# Fitting a nanobody to the probable cyclase OtaY

An arginine sits beside a leucine on a loop of OtaY, a probable cyclase from Aspergillus carbonarius and the target here. Together with a helix, a second loop and a few strand residues, it forms the site that a nanobody (VHH) covers with its three binding loops, CDR1, CDR2 and CDR3. Every structure and binding outcome below is predicted, and none is measured.

Target sequence: MTTPTPTTLKHHATTILTTLVNDRQTAAIEHLLHPTITLKHNDLPAMSKSELIAFWPEVLAQSPHFRVQIRDVIAEGNKVWVYSRVEGRLGEGVMDDFHMMVFDEEGLVVRSTGVQRVVEGEM

Starting binder: EVQLVESGGGLVQPGRSLTLSCAASGFSISIFYLGWYRQAPGKQRELVAAIYSGGTEYADSVKGRFTISRDNAKNSIYLQMNSLRPEDTALYYCAARDYVNPGNEYWGQGTQVTVSS

Predicted starting complex, target first:
Amino acid sequence: MTTPTPTTLKHHATTILTTLVNDRQTAAIEHLLHPTITLKHNDLPAMSKSELIAFWPEVLAQSPHFRVQIRDVIAEGNKVWVYSRVEGRLGEGVMDDFHMMVFDEEGLVVRSTGVQRVVEGEM
Amino acid sequence: EVQLVESGGGLVQPGRSLTLSCAASGFSISIFYLGWYRQAPGKQRELVAAIYSGGTEYADSVKGRFTISRDNAKNSIYLQMNSLRPEDTALYYCAARDYVNPGNEYWGQGTQVTVSS
């Protein structure tokens, strides 16, 4: 088993986001998530892997125009920070989206932390 | 139009019970972080109880006395308040918070609960 490179980890991180949002394929990224993953958004309680898998199809159903555009990606060690622009989640606002993902030695995400901010004047 | 409408508040004696209801319209509650908050005069608003996909949370001051529940078919949230105390007197708000877009945070106008002799 080779240790994942920063380029590989960047690819995993951006693939998770674009697959969930743009491709609307929840099951396709399950294999990239560690079974014990915790997913934190803003100040709300963290979700487990099983909660995310059940949760995300409902998000998609409510958000037919949901889209993400990757803006920048930086890796340091086993952590990846992704800056993206997001639109189409309930209402017409555009968001700045920042995710930090922590990977294990096999390239699976063990922790993800997301923070979003509504972008004023971007309508 | 998104709306949350609370009902069920009132004046009650200590030790009695009330059930608060919150009807949501314009969105589905099924995937939101749903909560009851309260604000007494001169105090900051505080979380009383929350319900979400991972379970429930309660403020220490209400554990064992209050129960939050939801009915997704009726798009409604409830707070069963037992063994009410004067310090539970407050304006109670229902809120729904989106995990994905923090701009989608919805609040009702509140329902007054007053506990006194």

Numbering runs sequentially along each chain and follows no antibody scheme. Each round applies substitutions to the baseline, the best design so far, and is judged against it.

## The target helix and the tip of CDR3

Round 1 makes p.Ser30Lys + p.Tyr52Glu. Ser30 in CDR1 grazes target Glu58 and Gln62, while Tyr52 in CDR2 rests on target Pro45. In this model, the pair appears to leave the binder worse at binding the target, so the baseline stands. Lys30 forms a salt bridge with target Glu58, but Glu52 gives up the proline contact and lies near target Glu51. Lost packing and charge repulsion probably outweigh the new bridge.

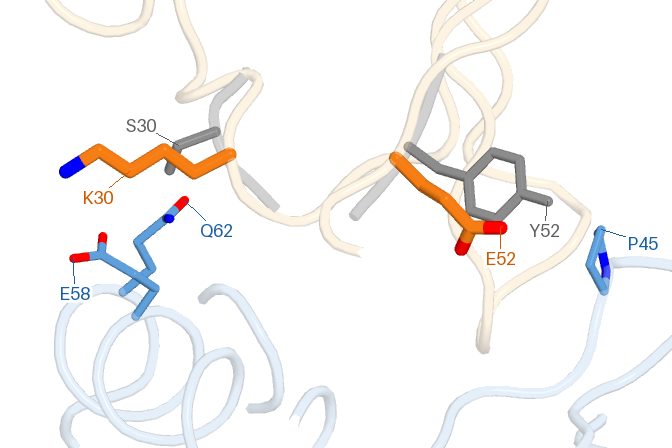
The p.Ser30Lys + p.Tyr52Glu sites, with old side chains gray, new ones orange, and target Pro45, Glu58 and Gln62 blue. In every panel, a dashed line is a polar contact in that particular model; a bond that most other predictions lack is treated as absent in the text.

Round 2 combines p.Gly54Ala + p.Glu57Phe + p.Tyr99His + p.Pro102Asn. In CDR2, Gly54 makes a backbone hydrogen bond to target Glu51, and Glu57 brushes target Pro45. In CDR3, Tyr99 lies against target Leu44, Met47 and Phe55 with a backbone hydrogen bond to His41, and Pro102 meets target Gln116. Swap in these four and the design ends up a far weaker predicted binder, and is discarded. No reliable pose emerges, so contacts cannot explain the loss.

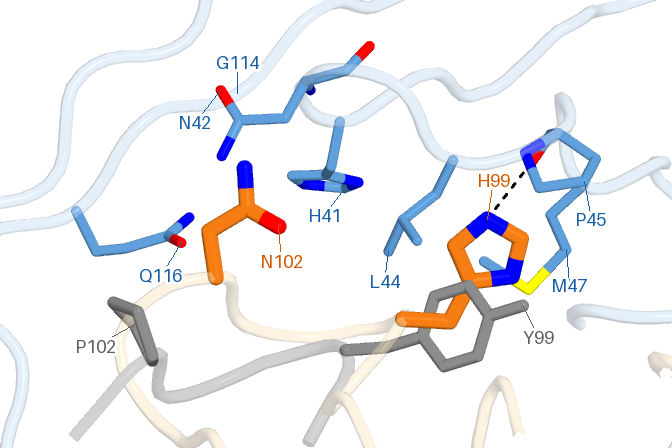
The p.Tyr99His + p.Pro102Asn sites with target His41, Leu44, Met47 and Gln116.

Round 3 tries p.Ile31Thr + p.Gly54Phe + p.Tyr99Met + p.Asn101Ser. Ile31 in CDR1 touches Phe55, Glu58, Val59 and Gln62 on the target helix. Asn101 contacts target Arg89 and Met95 and hydrogen-bonds to the arginine's backbone, while Gly54 and Tyr99 sit as just described. Predicted binding, given these substitutions, rises, and all four enter the baseline.

Thr31 keeps the helix contacts and adds hydrogen bonds to target Gln62 and Arg89, and binder Ser28 and Ser30 now bond to that glutamine too. Phe54 covers target Met47, Glu51 and Phe55, Met99 lies on target Leu44 and Met47, and Ser101 stays against target Arg89. The richer polar network plausibly helps, but this round cannot divide the credit.

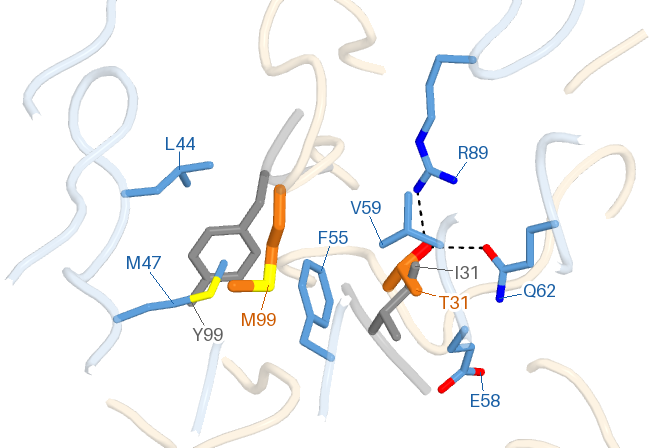
The p.Ile31Thr + p.Tyr99Met sites with target Leu44, Met47, Phe55, Gln62 and Arg89.

Round 4 applies p.Thr31Ile alone, replacing the threonine that bonds to target Gln62 and Arg89. This variant loses predicted affinity, so Thr31 stays. Isoleucine touches the same four helix residues but makes neither hydrogen bond. Both side chains are beta-branched, which suggests that the hydroxyl makes the difference: it satisfies polar neighbours while preserving the packing.

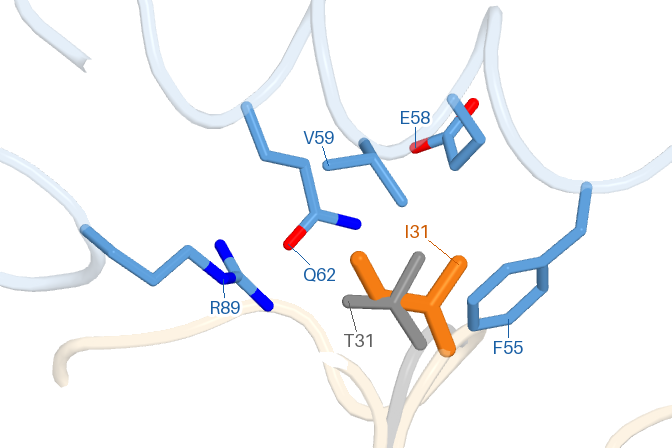
The p.Thr31Ile site with target Phe55, Glu58, Val59, Gln62 and Arg89.

## CDR3 between the target's loops and strands

Round 5 introduces p.Glu57Val + p.Asp98Glu + p.Ser101Ile + p.Pro102His. Glu57 skims target Pro45, and Asp98 forms a salt bridge with target Arg89, which Ser101 also touches. Pro102 nestles among target His41, Asn42, Leu44 and Gln116. In this model, the set appears to leave the binder far worse at binding, and it is dropped. The pose is uncertain. Three larger side chains may crowd CDR3, though no dependable contacts confirm it.

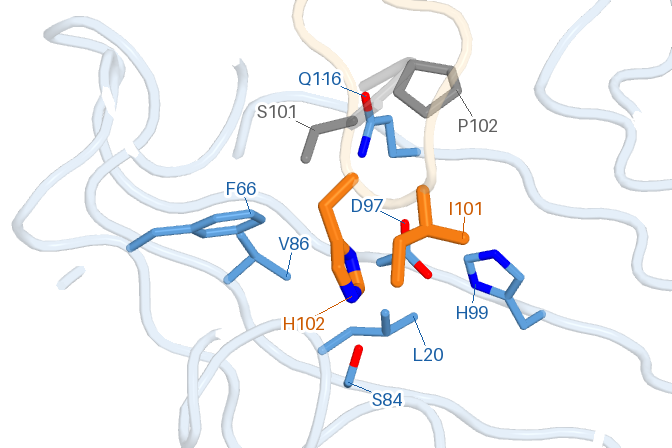
The p.Ser101Ile + p.Pro102His sites, with the old binder laid onto the new pose, near target Phe66, Val86 and Gln116.

Round 6 tests p.Asp98Tyr, changing only the aspartate paired with target Arg89. Swap in tyrosine and the design ends up a much weaker binder in the prediction, so Asp98 remains. The ring lies against target Arg89 and Leu90, but the salt bridge is gone, and CDR1's hydrogen bonds to the helix rearrange. Added surface apparently cannot replace a complementary charge here.

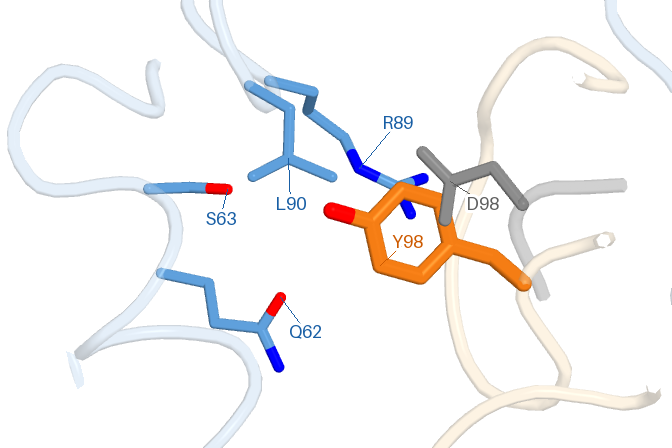
The p.Asp98Tyr site with target Gln62, Arg89 and Leu90.

Round 7 moves next door with p.Arg97His. Arg97 forms a salt bridge with target Asp43 and leans on Leu44. Modelled binding, given histidine, stays about level, and the baseline keeps arginine. His97 loses the bridge and only grazes target Leu44. This ion pair therefore seems dispensable, perhaps because water solvates the separated charges about as well.

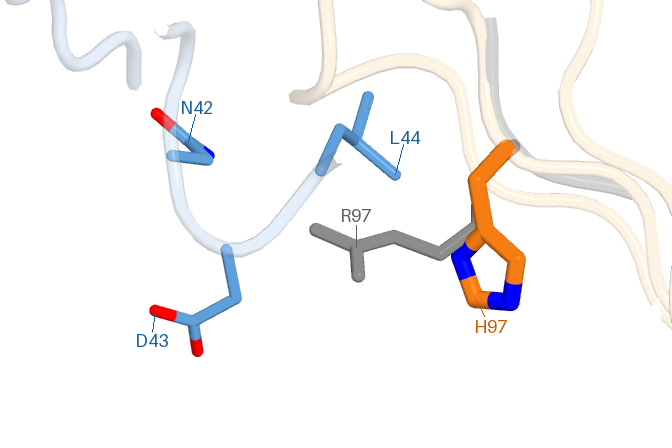
The p.Arg97His site with target Asn42, Asp43 and Leu44.

Round 8 pairs p.Ser28Thr + p.Gly103Ala. Ser28 in CDR1 hydrogen-bonds to target Gln62, and Gly103 in CDR3 lightly touches target Met95, Gln116 and Val118. The variant roughly keeps its predicted affinity and is not adopted. Thr28 trades the hydrogen bond for packing, and Ala103 reaches target Arg117, while binder Asp98, Val100 and Pro102 each shed some packing. The gains and losses may simply cancel.

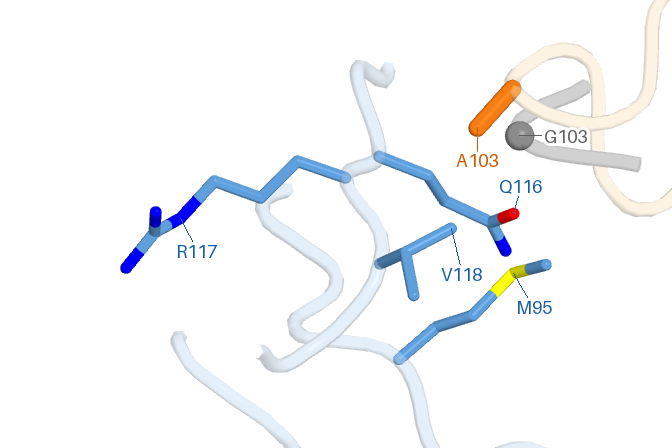
The p.Gly103Ala site with target Met95, Gln116, Arg117 and Val118.

## The aromatic contacts and the target's arginine loop

Round 9 makes p.Phe32Gln + p.Tyr33Leu in CDR1. Phe32 rests on target Leu90, and Tyr33 on target Leu44 and Pro45. In this model, the pair appears to leave the binder much worse at binding, and the baseline is unchanged. The binder cannot be placed with confidence. The rings may brace it against two separate target loops, but their individual roles are unresolved.

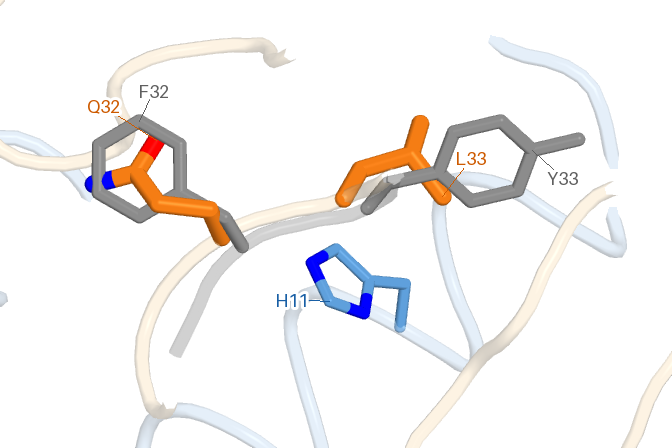
The p.Phe32Gln + p.Tyr33Leu sites, with the old binder laid onto the new pose, and target His11.

Round 10 applies p.Phe54Gly, removing the CDR2 ring that covers target Met47, Glu51 and Phe55. Swap in glycine and the design is predicted to bind much like the baseline, which retains Phe54. Gly54 scarcely reaches target Glu51, while binder Gly103 gains a backbone hydrogen bond to target Gln116. Despite its broad contact, the ring is probably not the main source of the gain in round 3.

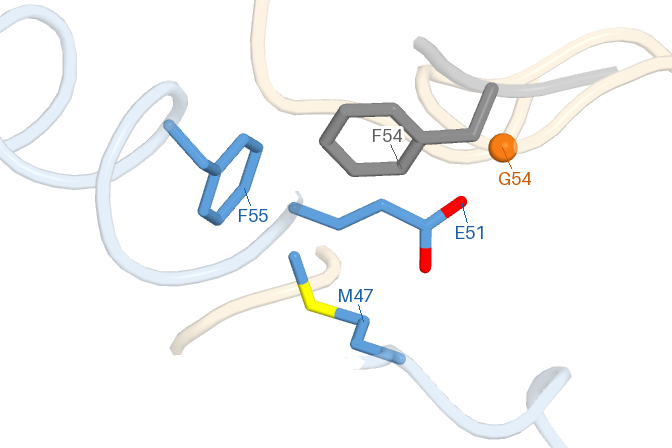
The p.Phe54Gly site with target Met47, Glu51 and Phe55.

Round 11 tries p.Asp98Val, again at the salt bridge to target Arg89. Computed binding, given valine, drops steeply, and the substitution is rejected. There is no trustworthy pose to inspect. Still, a large and a small uncharged side chain have now each fared badly alone, pointing to the aspartate's charge as the likely requirement.

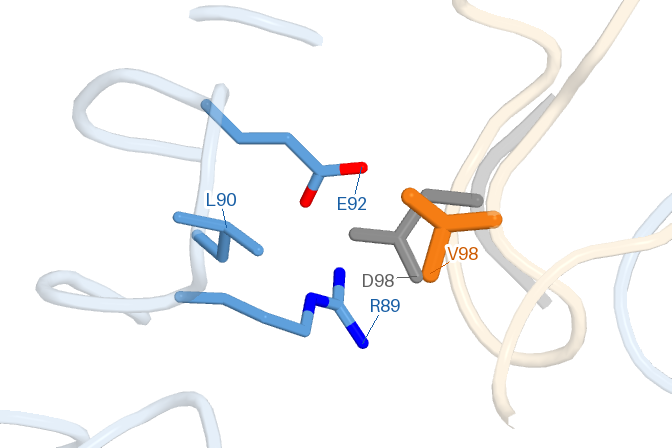
The p.Asp98Val site with target Arg89, Leu90 and Glu92.

## The interface edges and the length of CDR3

Round 12 combines p.Ser28Thr + p.Asn104Asp. Ser28 bonds to target Gln62, while Asn104 has only glancing contact with target Arg89, Leu90 and Met95. The variant gains a little predicted affinity and becomes the baseline. Thr28 rests against target Gln62, and Asp104 just brushes target Val118. These contacts do not explain the gain. Thr28 also appears in the level outcome of round 8, which hints at a role for Asp104 without isolating it.

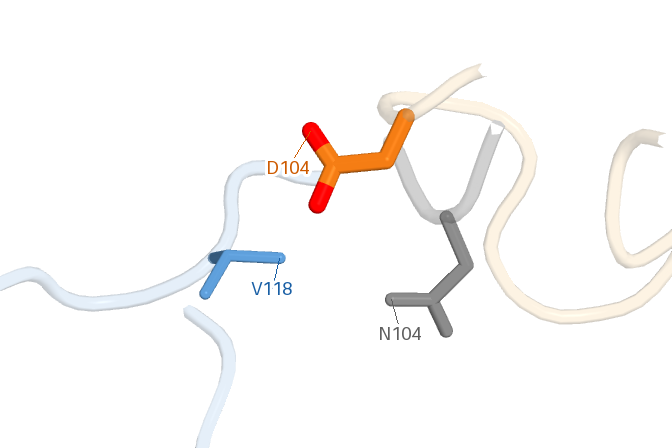
The p.Asn104Asp site, with the old binder laid onto the new pose, and target Val118.

Round 13 introduces p.Phe54Gly + p.Pro102Ala + p.Gly103Ala + p.Glu105Val. Phe54 covers the same patch as before, Pro102 sits against target His41, Asn42 and Leu44, Gly103 skims target Gln116, and Glu105 has no lasting contact. In this model, the set appears to leave the binder worse at binding, and none of it is kept.

Gly54 loses the ring's packing, and Val105 finds no steady partner. Ala102 keeps target Leu44 and makes backbone hydrogen bonds to Asn42 and Gln116, while Ala103 meets target Gln116 and Arg117. Since p.Phe54Gly alone changes little, losing proline's rigidity is one plausible cause.

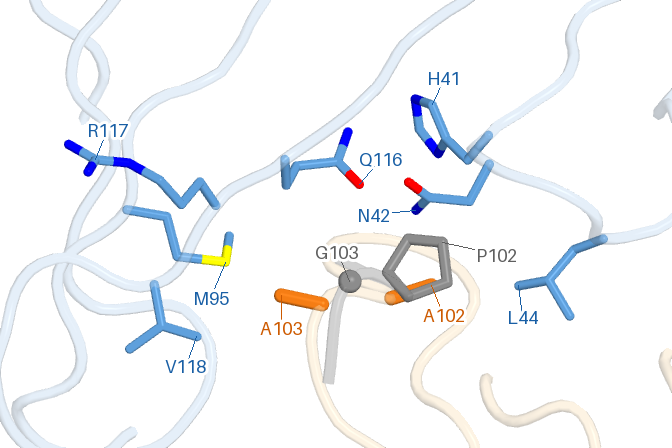
The p.Pro102Ala + p.Gly103Ala sites with target His41, Asn42, Leu44, Gln116 and Arg117.

Round 14 makes p.Arg97Glu + p.Ser101Ala. Arg97 pairs with target Asp43 and touches Leu44, and Ser101 now lies against target Met95 and Gln116. Swap in both and the design ends up a weaker predicted binder, so the baseline holds. Glu97 keeps only the leucine contact, while Ala101 retains target Met95 and makes a backbone hydrogen bond to Gln116. Histidine's tolerance at position 97 argues against blaming the lost bridge alone. An acid facing the target's Asp43 loop, or the missing serine hydroxyl, may contribute.

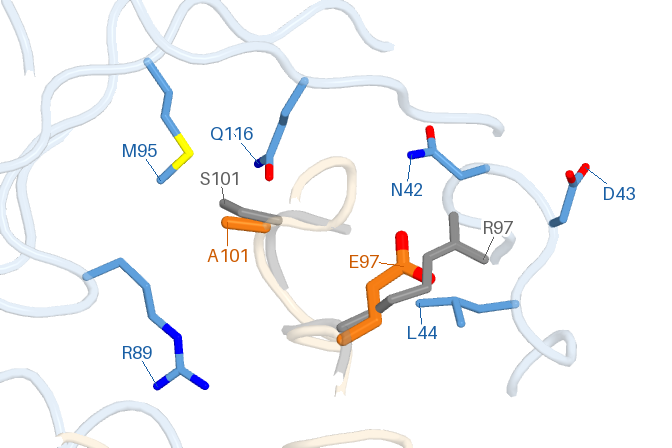
The p.Arg97Glu + p.Ser101Ala sites with target Asp43, Leu44, Met95 and Gln116.

Round 15 tests p.Ser30Asn + p.Glu57Leu + p.Met99Thr + p.Val100Phe. Ser30 hydrogen-bonds to target Glu58 and Gln62, and Glu57 grazes target Pro45. Met99 and Val100 both make backbone hydrogen bonds to target His41. The methionine lies on target Leu44 and Phe55, and the valine among target Phe55, Trp56, Val59, Phe66 and Arg89. Predicted binding, given these four, drops sharply, and they are set aside. No convincing pose results. Phenylalanine may overfill the valine's largely hydrophobic pocket, but the other substitutions could also be responsible.

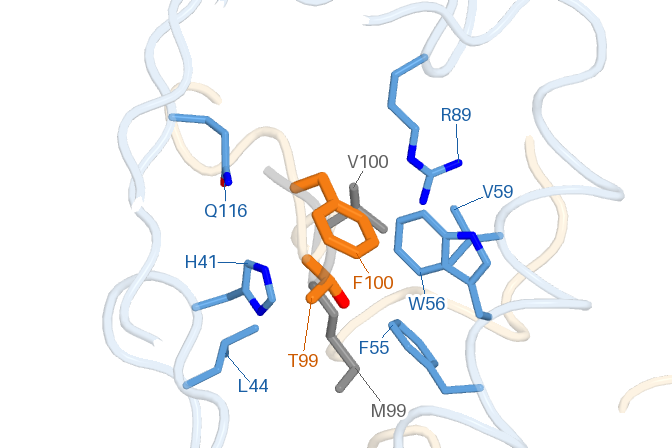
The p.Met99Thr + p.Val100Phe sites with target His41, Leu44, Phe55, Trp56 and Val59.

Round 16 applies p.Gly103Ala by itself, where glycine hardly reaches target Gln116. The variant gains slightly in modelled affinity and becomes the baseline. Ala103 now sits against that glutamine, so its methyl group probably fills a small gap. Such a modest benefit could be masked by the different accompanying residues in rounds 8 and 13.

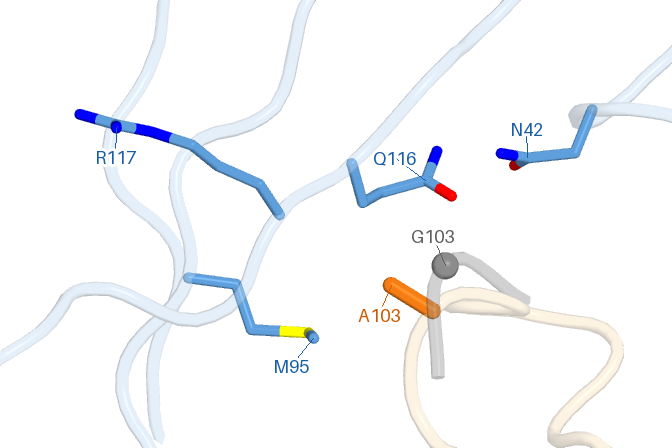
The p.Gly103Ala site with target Asn42, Met95, Gln116 and Arg117.

## The CDR1 rings and the CDR3 contacts near target Leu44

Round 17 pairs p.Tyr33Trp + p.Pro102Thr. Tyr33 covers target Leu44 and Pro45, and Pro102 touches target His41, Asn42 and Leu44. In this model, the pair appears to leave the binder worse at binding, and it is not carried forward. Trp33 keeps the tyrosine's partners. Thr102 gains hydrogen bonds to target Gln116 but leaves Leu44, and binder Met99 slips off target Phe55. As in round 13, new hydrogen bonds may not repay the loss of proline's shape, although the bulkier tryptophan could share the blame.

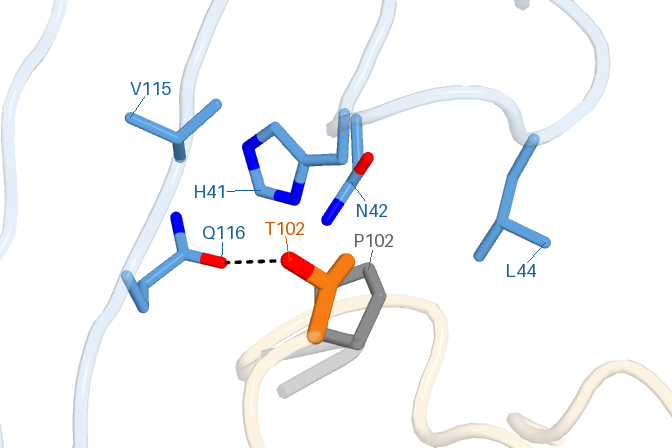
The p.Pro102Thr site with target His41, Asn42, Leu44 and Gln116.

Round 18 makes p.Phe27Leu + p.Arg97Thr. Phe27 in CDR1 rests on target Leu90, and Arg97 engages target Asp43 and Leu44. Swap in the two and the design is expected to bind more weakly, leaving the baseline in place. Leu27 has no steady contact, and Thr97 keeps only target Leu44. Binder Met99 also loses its bond to target His41, and binder Val100 its contact with target Trp56. Given round 7, lost ring packing or a shifted CDR3 seems a likelier cause than the missing salt bridge alone.

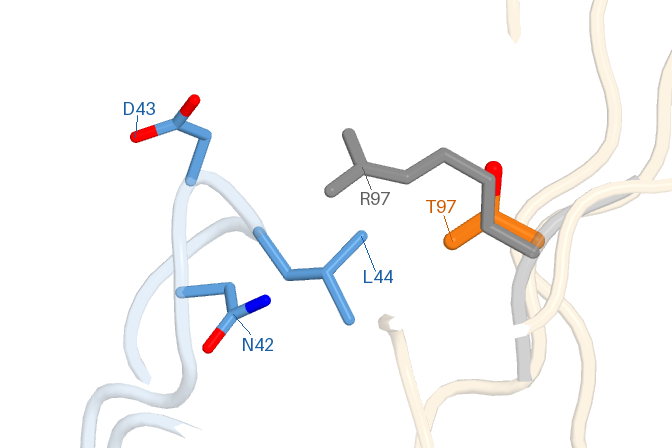
The p.Arg97Thr site with target Asn42, Asp43 and Leu44.

## The whole interface

The best design is the baseline from round 16, carrying p.Ser28Thr + p.Ile31Thr + p.Gly54Phe + p.Tyr99Met + p.Asn101Ser + p.Gly103Ala + p.Asn104Asp. It is predicted to bind far better than the starting binder, with a confidently modelled interface.

Final binder: EVQLVESGGGLVQPGRSLTLSCAASGFTISTFYLGWYRQAPGKQRELVAAIYSFGTEYADSVKGRFTISRDNAKNSIYLQMNSLRPEDTALYYCAARDMVSPADEYWGQGTQVTVSS

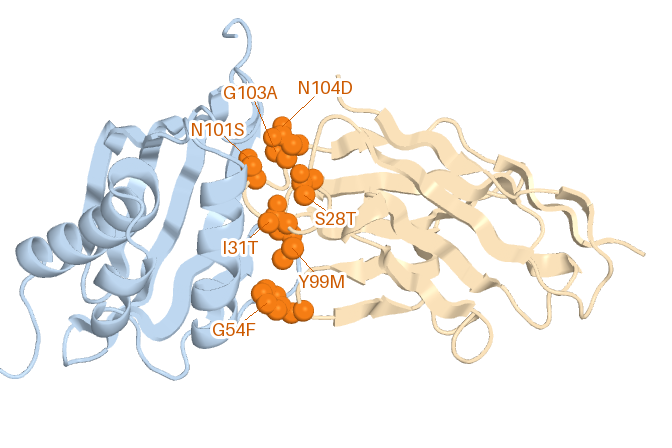
The whole final complex, with the target pale blue, the binder pale orange, and side chains that differ from the start as orange spheres.

The predictions most clearly favor two binder residues: aspartate at 98 to pair with target Arg89, and threonine at 31 to fit the helix while hydrogen-bonding to target Gln62 and Arg89. Alanine at 103 adds a little against target Gln116, and the binder's Thr28 and Asp104 together bring another slight gain.

With less certainty, because these positions change only in combinations, the predictions favor aromatic rings at binder positions 27 and 32 against target Leu90, and tyrosines at 33 and 52 on the target's Leu44 and Pro45 loop. They also favor a CDR3 tip with hydrophobic Met99, compact Val100, small Ser101 and rigid Pro102. The binder's ring at 54 and salt bridge at 97 each appear optional.

The predictions argue against uncharged replacements at binder position 98 and against losing the hydroxyl at 31. More tentatively, they disfavor acids at 52 or 97 near the target's own acids, extra bulk at 100 and 101, and giving up Pro102 for additional hydrogen bonds.